Scientist: The target is an ester cyclase from the Terrabacteria group, possibly just one domain of it: MAQQLAAFDPFHLKVEEMIGEGDRVTVRLTMSGVNSGSHPRMPEPTHRSFTVEAIFILTLREGKISEMRAVSDRLGLFLQLGWDWPEVD

The starting binder is a nanobody, numbered sequentially along its chain: QVQLQESGGGLVQPGGSLRLSCAASGTILSVLGMGWYRQAPGKERELVASILPFGFINYAESVEGRFTISRDNVKNTLYLQMNSLKPEDTAMYYCRDYVSDSWGQGTQVTVSS

Modelled complex:
Amino acid sequence: MAQQLAAFDPFHLKVEEMIGEGDRVTVRLTMSGVNSGSHPRMPEPTHRSFTVEAIFILTLREGKISEMRAVSDRLGLFLQLGWDWPEVD
Amino acid sequence: QVQLQESGGGLVQPGGSLRLSCAASGTILSVLGMGWYRQAPGKERELVASILPFGFINYAESVEGRFTISRDNVKNTLYLQMNSLKPEDTAMYYCRDYVSDSWGQGTQVTVSS
Repeated sequence: MAQQLAAFDPFHLKVEEMIGEGDRVTVRLTMSGVNSGSHPRMPEPTHRSFTVEAIFILTLREGKISEMRAVSDRLGLFLQLGWDWPEVD
Repeated sequence: QVQLQESGGGLVQPGGSLRLSCAASGTILSVLGMGWYRQAPGKERELVASILPFGFINYAESVEGRFTISRDNVKNTLYLQMNSLKPEDTAMYYCRDYVSDSWGQGTQVTVSS
């Protein structure tokens, strides 16, 4: 169970744009905040702020989200926070 | 237009449990981030727990291990399971939607011996 002790507080989301077509909605948003608490990848918080973009593609069925796919600028996030780039394998 | 409705608060003895619910309506974007905050009389509102994008889950140090945040995406409802309650957990608990920056009306939790 992955828990984080307020690793990103404050935290904000801002919708920059939404594009709908058929049963899908694409949301581009900005995520921002401060690394103020411990995180598994950075136990000592860096107290740096970040601002990165993410894009979500939401598939709707009967007015509800049935699927969500997303990409985000994770390299930008790690660089801004001063975190090491994680080894995936 | 976004509406957040908390429920599940009440009076409980120390060591007891409560489960708070927050039903979100008027938006499908609450799935992108929601959280629980609390405010005791004379104190500032503080973060209790949040679910952020990409599976980030945060807890205040004072509640870690005792509280569990979760979300039911079908019901568009955020939950807070509160175990091992203490008198210092007494507060008005608020639900927040990060996309709309909206807050619910709050639900009172009172833990008294």

How does it sit?

Colleague: Structures and outcomes here are all computed, with no experimental backing. The binder's CDR2 sets Leu52, Pro53 and Phe54 against a largely hydrophobic surface that includes target Phe8, Phe11, Leu13, Met31 and Phe56. Binder residues 57 to 59 hydrogen-bond to the backbone of the target's N-terminal segment. CDR1 meets target Met18, Leu60, Ile65 and Met68, while CDR3 reaches target Phe11 and Leu13. This design is our initial baseline, and any mutant that improves on the baseline replaces it.

Scientist: With phenylalanine 54 to leucine and phenylalanine 56 to tyrosine, both in CDR2, does the binder become less sticky?

Colleague: No, it is predicted to be equally sticky, so the baseline stays. Binder Phe54 lies against target Met31, Ala54, Phe56, Ala70 and Ser72, whereas the smaller leucine keeps only Phe56. Binder residue 56 trades target Phe8 and His39 for Gln4. The replacements could be offsetting each other, but this pair cannot show that.

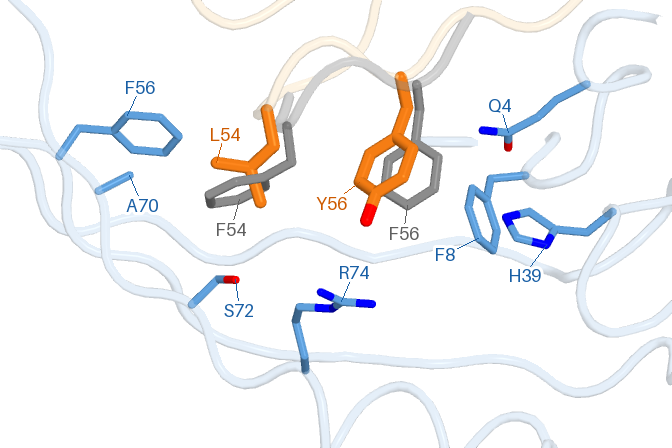
Phenylalanine 54 to leucine and phenylalanine 56 to tyrosine near target Phe8, His39 and Phe56, with old side chains gray, new ones orange and target residues blue. Only one of the repeated predictions is pictured each time, with dashes for its possible hydrogen bonds; the text follows the consensus of the predictions, so the two can differ.

Scientist: If we make leucine 29 to histidine in CDR1 and asparagine 58 to tryptophan in CDR2, do we lose affinity?

Colleague: Yes, predicted affinity falls sharply. In the baseline, Leu29 touches target Met18, while Asn58 rests on target Ala6 and hydrogen-bonds to the Ala7 backbone. The mutant has no reliable placement, so I cannot describe new contacts or blame either replacement alone.

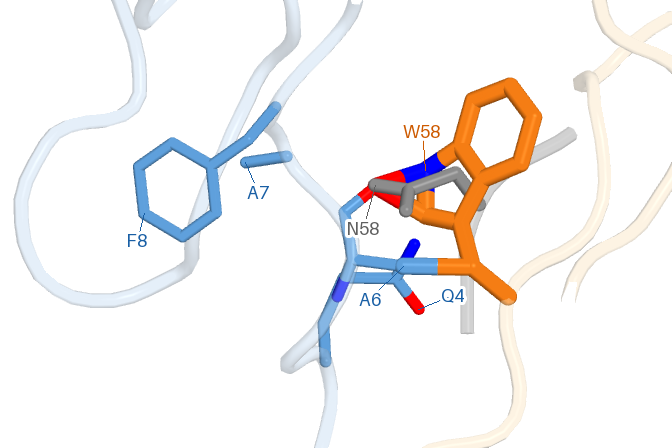
Asparagine 58 to tryptophan, with target Gln4, Ala6, Ala7 and Phe8.

Scientist: Does tyrosine 98 to asparagine, in CDR3, sacrifice binding strength?

Colleague: Yes, predicted strength drops. Tyrosine covers target Phe11 and Leu13, but asparagine reaches only Leu13. A short polar side chain probably covers this greasy patch poorly, even though binder Asn58 gains a hydrogen bond to the target's Phe8 backbone.

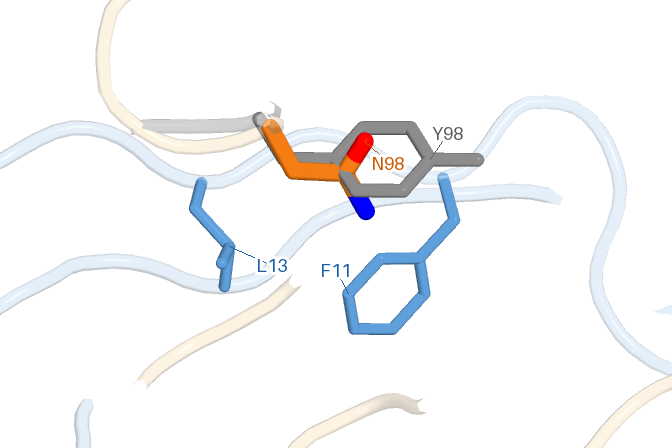
Tyrosine 98 to asparagine beside target Phe11 and Leu13.

Scientist: Should the proline 53 to valine mutant bind worse than the baseline?

Colleague: Yes, it is expected to bind worse. This CDR2 proline nestles among target Phe11, Leu13, Met31 and Phe56. The valine mutant's position is too uncertain to read contacts from. Since valine is also hydrophobic, proline's ring shape or backbone restraint may be what matters.

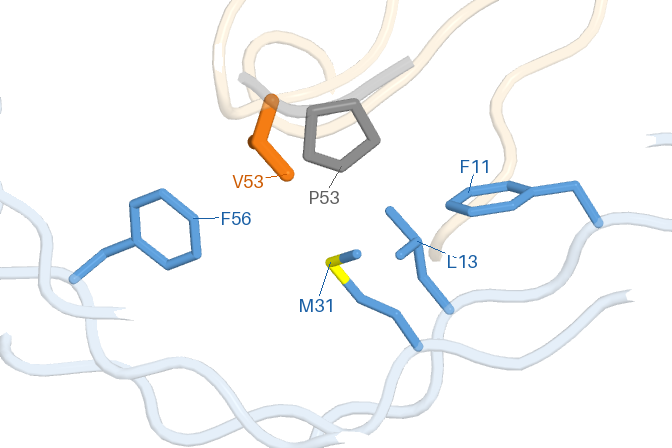
Proline 53 to valine among target Phe11, Leu13, Met31 and Phe56.

Scientist: What consequence does tyrosine 98 to tryptophan have?

Colleague: Predicted binding becomes weaker. Tryptophan keeps target Phe11 and Leu13 and adds a hydrogen bond to the Phe11 backbone, while binder Leu32 gains target Leu29. However, binder Leu47 loses target Asp9, and Tyr59 loses its backbone bond to target Ala6. Perhaps tyrosine is the size that covers this patch without shifting the binder.

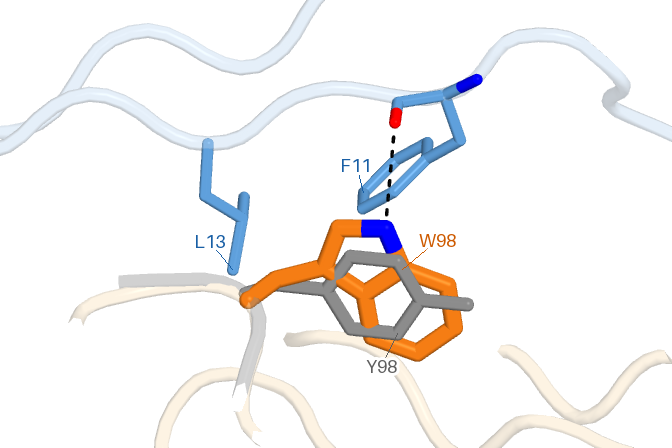
Tyrosine 98 to tryptophan beside target Phe11 and Leu13.

Scientist: If the binder carried glycine 33 to serine, in CDR1, would binding get stronger?

Colleague: No, predicted binding stays about the same, so we keep glycine. It only grazes target Leu13, and serine merely brushes Phe11 and Leu13. Elsewhere, binder Asn58 gains a bond to the target's Phe8 backbone as Tyr59 loses its bond to Ala6.

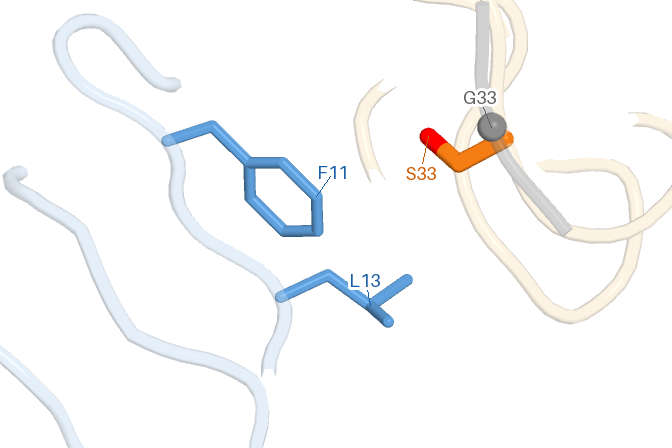
Glycine 33 to serine near target Phe11 and Leu13.

Scientist: With isoleucine 28 to valine and leucine 32 to valine, both in CDR1, is the binder less sticky?

Colleague: Yes, less sticky in the prediction. Residue 28 still meets target Leu60 and Ile65, and residue 32 adds target Leu13 and Leu29 to Phe56. Binder Phe54 gains a backbone hydrogen bond to target Arg74, while Leu47 loses target Asp9. These contacts do not readily explain the decline, though shorter side chains may fill the space less snugly.

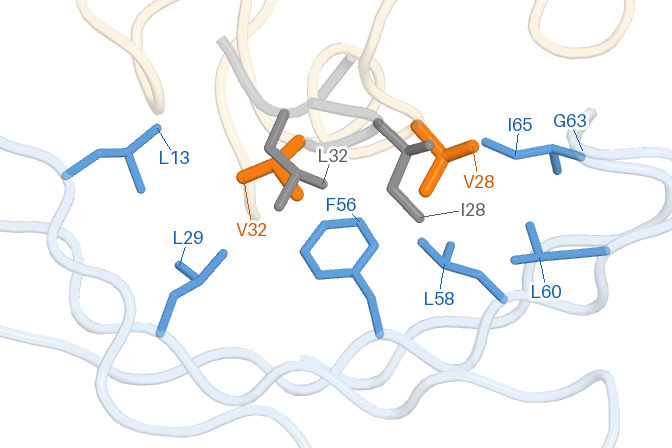
Isoleucine 28 to valine and leucine 32 to valine, with target Leu13, Leu29, Phe56, Leu60 and Ile65.

Scientist: If we make tyrosine 59 to arginine, in CDR2, do we lose affinity?

Colleague: No, we gain predicted affinity, and this becomes the baseline. Tyrosine touches target Gln3 and pairs its backbone with Gln4 and Ala6. Arginine keeps only the Ala6 bond, while binder Asn58 gains one to the target's Phe8 backbone. That bond also appears in mutants that do not improve, so the cause is unclear.

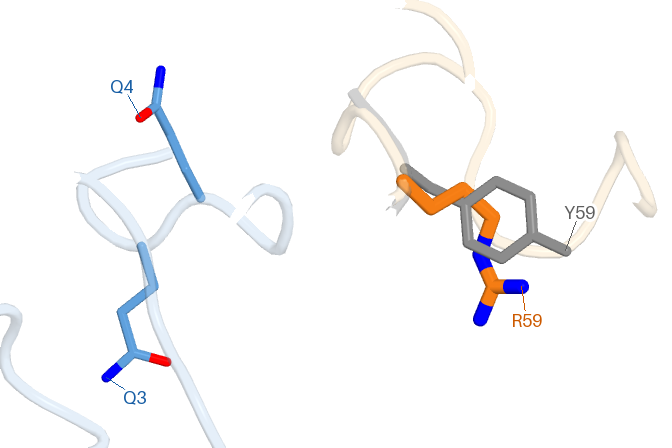
Tyrosine 59 to arginine near target Gln3 and Gln4.

Scientist: Does arginine 59 to isoleucine sacrifice binding strength?

Colleague: No, predicted strength is preserved, and arginine stays. Isoleucine leans on target Gln4, and its backbone pairs with Leu5 instead of Ala6. The positive charge therefore seems dispensable.

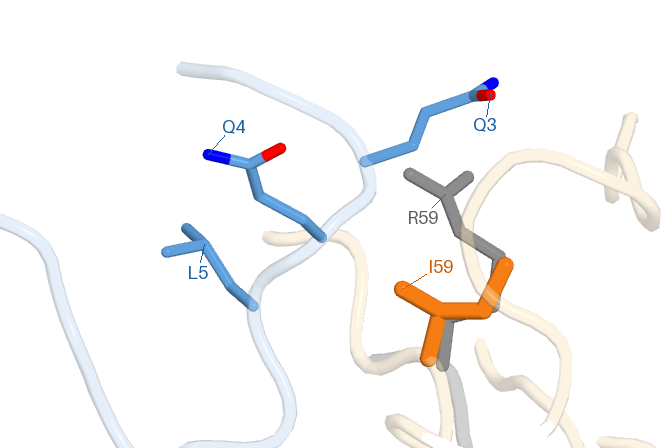
Arginine 59 to isoleucine beside target Gln3, Gln4 and Leu5.

Scientist: Should a mutant with phenylalanine 54 to valine and, in CDR3, valine 99 to glutamate bind worse than the baseline?

Colleague: Yes, it is predicted to bind worse, and it docks differently. Val54 leaves the phenylalanine's hydrophobic site and only skims target Met1, Gln3 and Leu13. Residue 99, formerly just brushing target Leu13 and Val15, now hydrogen-bonds to Ser72 and forms a salt bridge with Arg74. Those polar contacts apparently cannot make up for the lost arrangement.

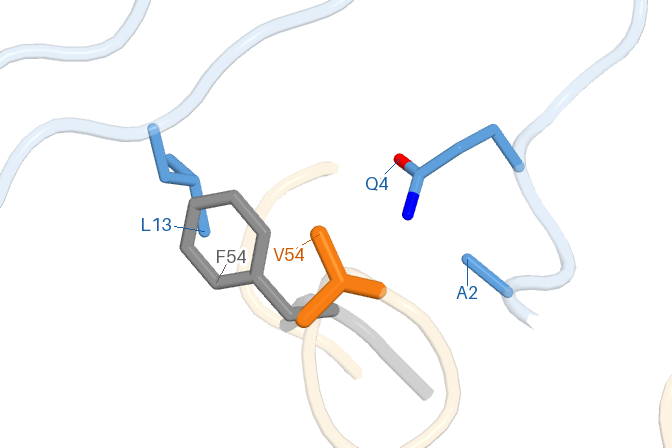
Phenylalanine 54 to valine, with the old binder overlaid on the new pose, near target Ala2, Gln4 and Leu13.

Scientist: What does leucine 52 to isoleucine, in CDR2, do to binding?

Colleague: Predicted binding is essentially unchanged, so leucine stays. Both isomers lie against target Phe8 and Phe11, which seem to accept either shape. Binder Leu32 gains target Leu29 and Glu61 gains target Leu5, while binder Phe56 loses target His39.

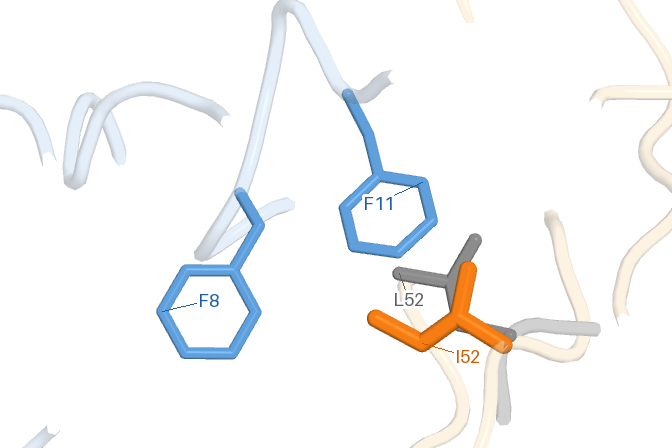
Leucine 52 to isoleucine against target Phe8 and Phe11.

Scientist: With leucine 29 to glycine and phenylalanine 54 to tyrosine, would binding get stronger?

Colleague: No, it is predicted to weaken greatly. Glycine gives up target Met18, and Tyr54 retains only target Ala70 from the phenylalanine's site. Removing a hydrophobic side chain could hurt, as could bringing a hydroxyl into nonpolar surroundings, but their effects are not separated here.

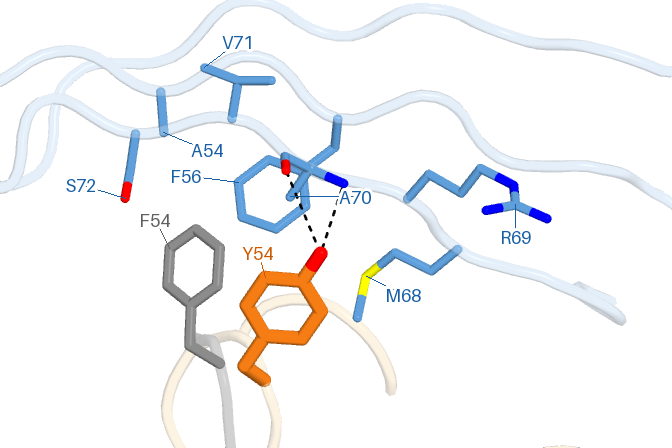
Phenylalanine 54 to tyrosine, with target Ala54, Phe56, Ala70 and Ser72.

Scientist: Does arginine 59 to methionine make the binder less sticky?

Colleague: No, it is modelled as equally sticky, and the baseline stands. Methionine keeps the backbone bond to target Ala6, adds one to Gln4 and rests against that residue. Backbone pairing needs no particular side chain, which may explain the tolerance here.

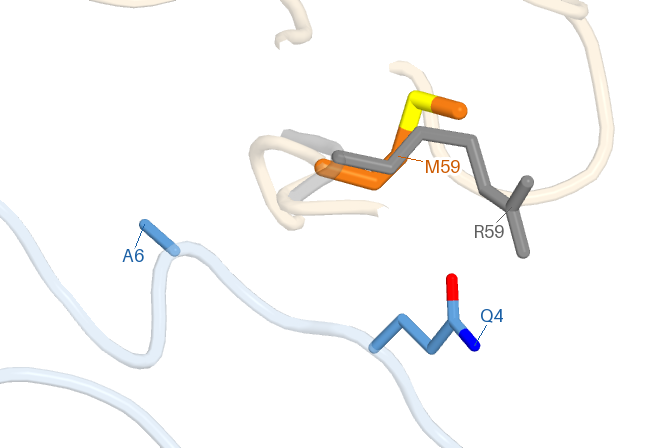
Arginine 59 to methionine beside target Gln4 and Ala6.

Scientist: If we make phenylalanine 56 to tyrosine by itself, do we lose affinity?

Colleague: No, predicted affinity rises, and we carry Tyr56 forward. The binder's phenylalanine contacts target Ala7, Phe8 and His39, whereas tyrosine only grazes His39. The contacts do not account for the gain.

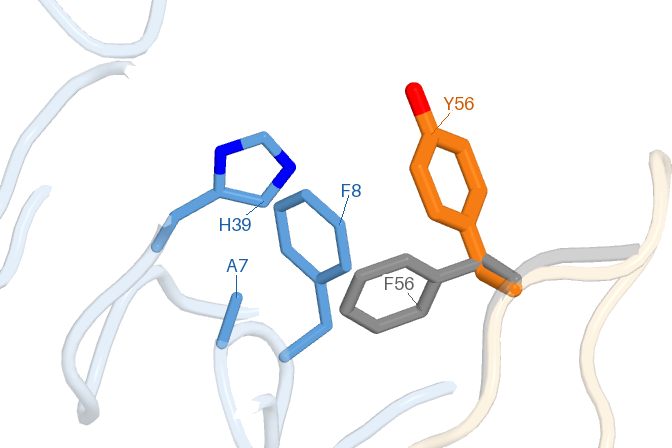
Phenylalanine 56 to tyrosine near target Ala7, Phe8 and His39.

Scientist: Does asparagine 58 to arginine sacrifice binding strength?

Colleague: Yes, predicted strength falls steeply. Asparagine touches target Ala6 and hydrogen-bonds to the backbone of Ala7 and Phe8. Arginine loses those bonds and hardly reaches Gln4 and Ala6. Binder Tyr56 gains target Ala2, but Leu47 loses target Asp9 and Leu52 loses Phe8. A long, charged side chain probably cannot fit where the amide does.

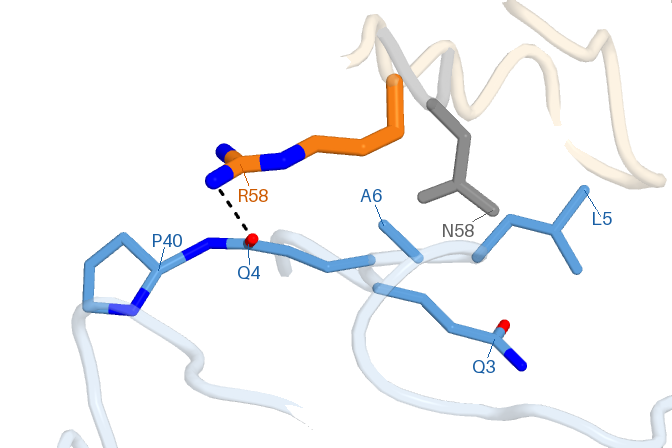
Asparagine 58 to arginine, with the old binder overlaid on the new pose, near target Gln4, Leu5 and Ala6.

Scientist: Should isoleucine 57 to tryptophan, in CDR2, bind worse than the baseline?

Colleague: No, the prediction is about the same, so we leave it aside. Isoleucine has no persistent target contact in this baseline. Tryptophan lies against target Gln4 and hydrogen-bonds to it, while binder Phe54 gains target Val71 and Tyr56 gains Leu77. Extra contacts need not mean a better design.

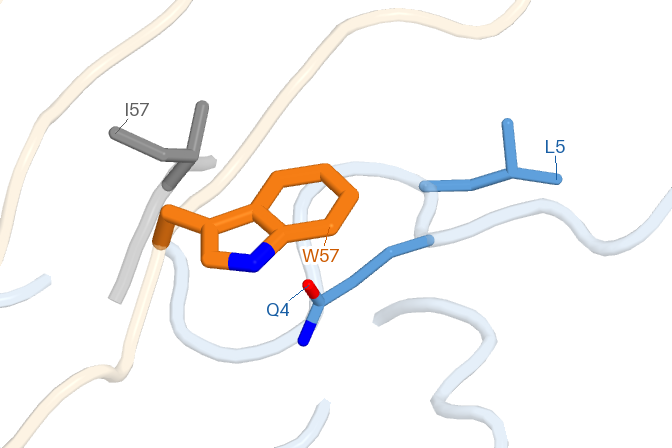
Isoleucine 57 to tryptophan beside target Gln4 and Leu5.

Scientist: What consequence does isoleucine 57 to valine have?

Colleague: Predicted binding becomes stronger, making this the baseline. Neither side chain holds a lasting target contact. Binder Asn58 shifts its packing from target Ala6 to Phe8, Val31 loses target Ile65, and Arg59 loses its backbone bond to Ala6. Any benefit seems indirect, and these changes do not explain it.

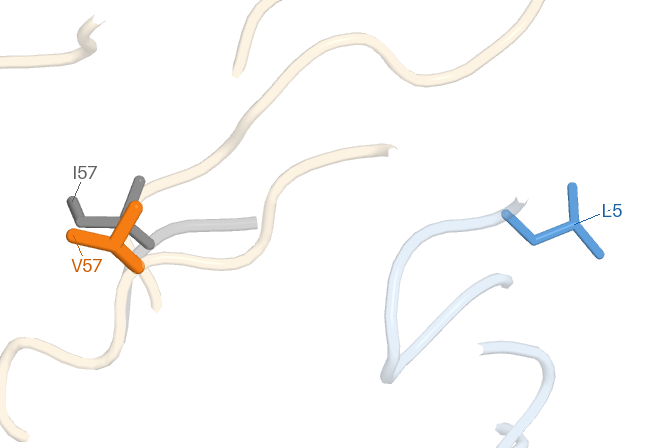
Isoleucine 57 to valine near target Leu5.

Scientist: If the binder carried asparagine 58 to glutamine and arginine 59 to isoleucine, would binding get stronger?

Colleague: Yes, it is predicted to strengthen, and we keep both. Glutamine preserves the hydrogen bonds to the target's Ala7 and Phe8 backbone and touches Ala6 as well as Phe8. Where arginine only brushes target Ala6, isoleucine meets Gln3 and pairs its backbone with Gln4 and Ala6. Binder Tyr56 and Val57 also engage target Gln4 and Gln3, although Glu61 loses Gln4. Isoleucine alone is neutral on an earlier baseline, but glutamine is never tried alone, so the credit belongs to the pair.

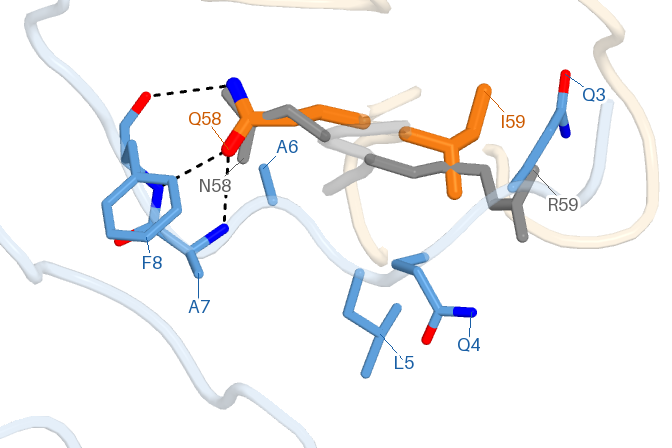
Asparagine 58 to glutamine and arginine 59 to isoleucine along target Gln3 to Phe8.

Scientist: Which design comes out best overall?

Colleague: That last mutant, with Tyr56, Val57, Gln58 and Ile59. It has a confidently modelled interface and is predicted to bind far better than the start: QVQLQESGGGLVQPGGSLRLSCAASGTILSVLGMGWYRQAPGKERELVASILPFGYVQIAESVEGRFTISRDNVKNTLYLQMNSLKPEDTAMYYCRDYVSDSWGQGTQVTVSS

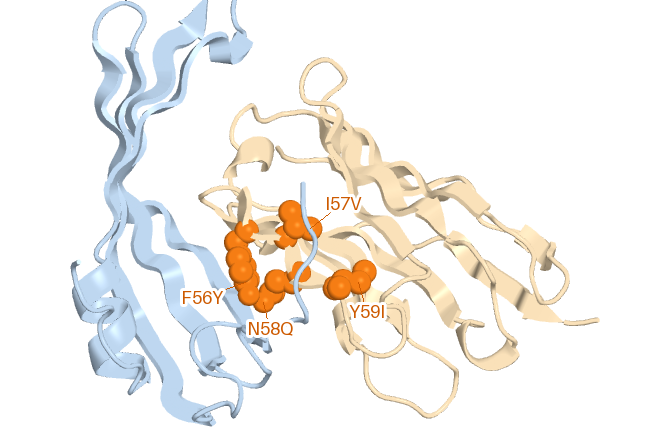
The whole final complex, with the target pale blue, the binder pale orange and side chains that differ from the start as orange spheres.

Scientist: So what does this target want from a binder?

Colleague: The predictions favor hydrophobic coverage of its strands together with hydrogen bonding along its N-terminal segment. On the binder, that means leucine or isoleucine at 52, proline at 53, and tyrosine at 98 over target Phe11 and Leu13. They also support keeping Ile28, Leu29, Leu32 and Phe54, although that evidence comes from paired replacements, and one pair tolerates leucine at 54.

The gains all come from binder positions 56 to 59. There the predictions favor tyrosine at 56, valine at 57, a neutral amide at 58 to bond with the target's Ala7 and Phe8 backbone, and isoleucine, arginine or methionine at 59, with Gln58 and Ile59 the best combination seen. They disfavor arginine at 58, valine at 53, asparagine or tryptophan at 98, and trading the hydrophobic fit for a salt bridge in another pose.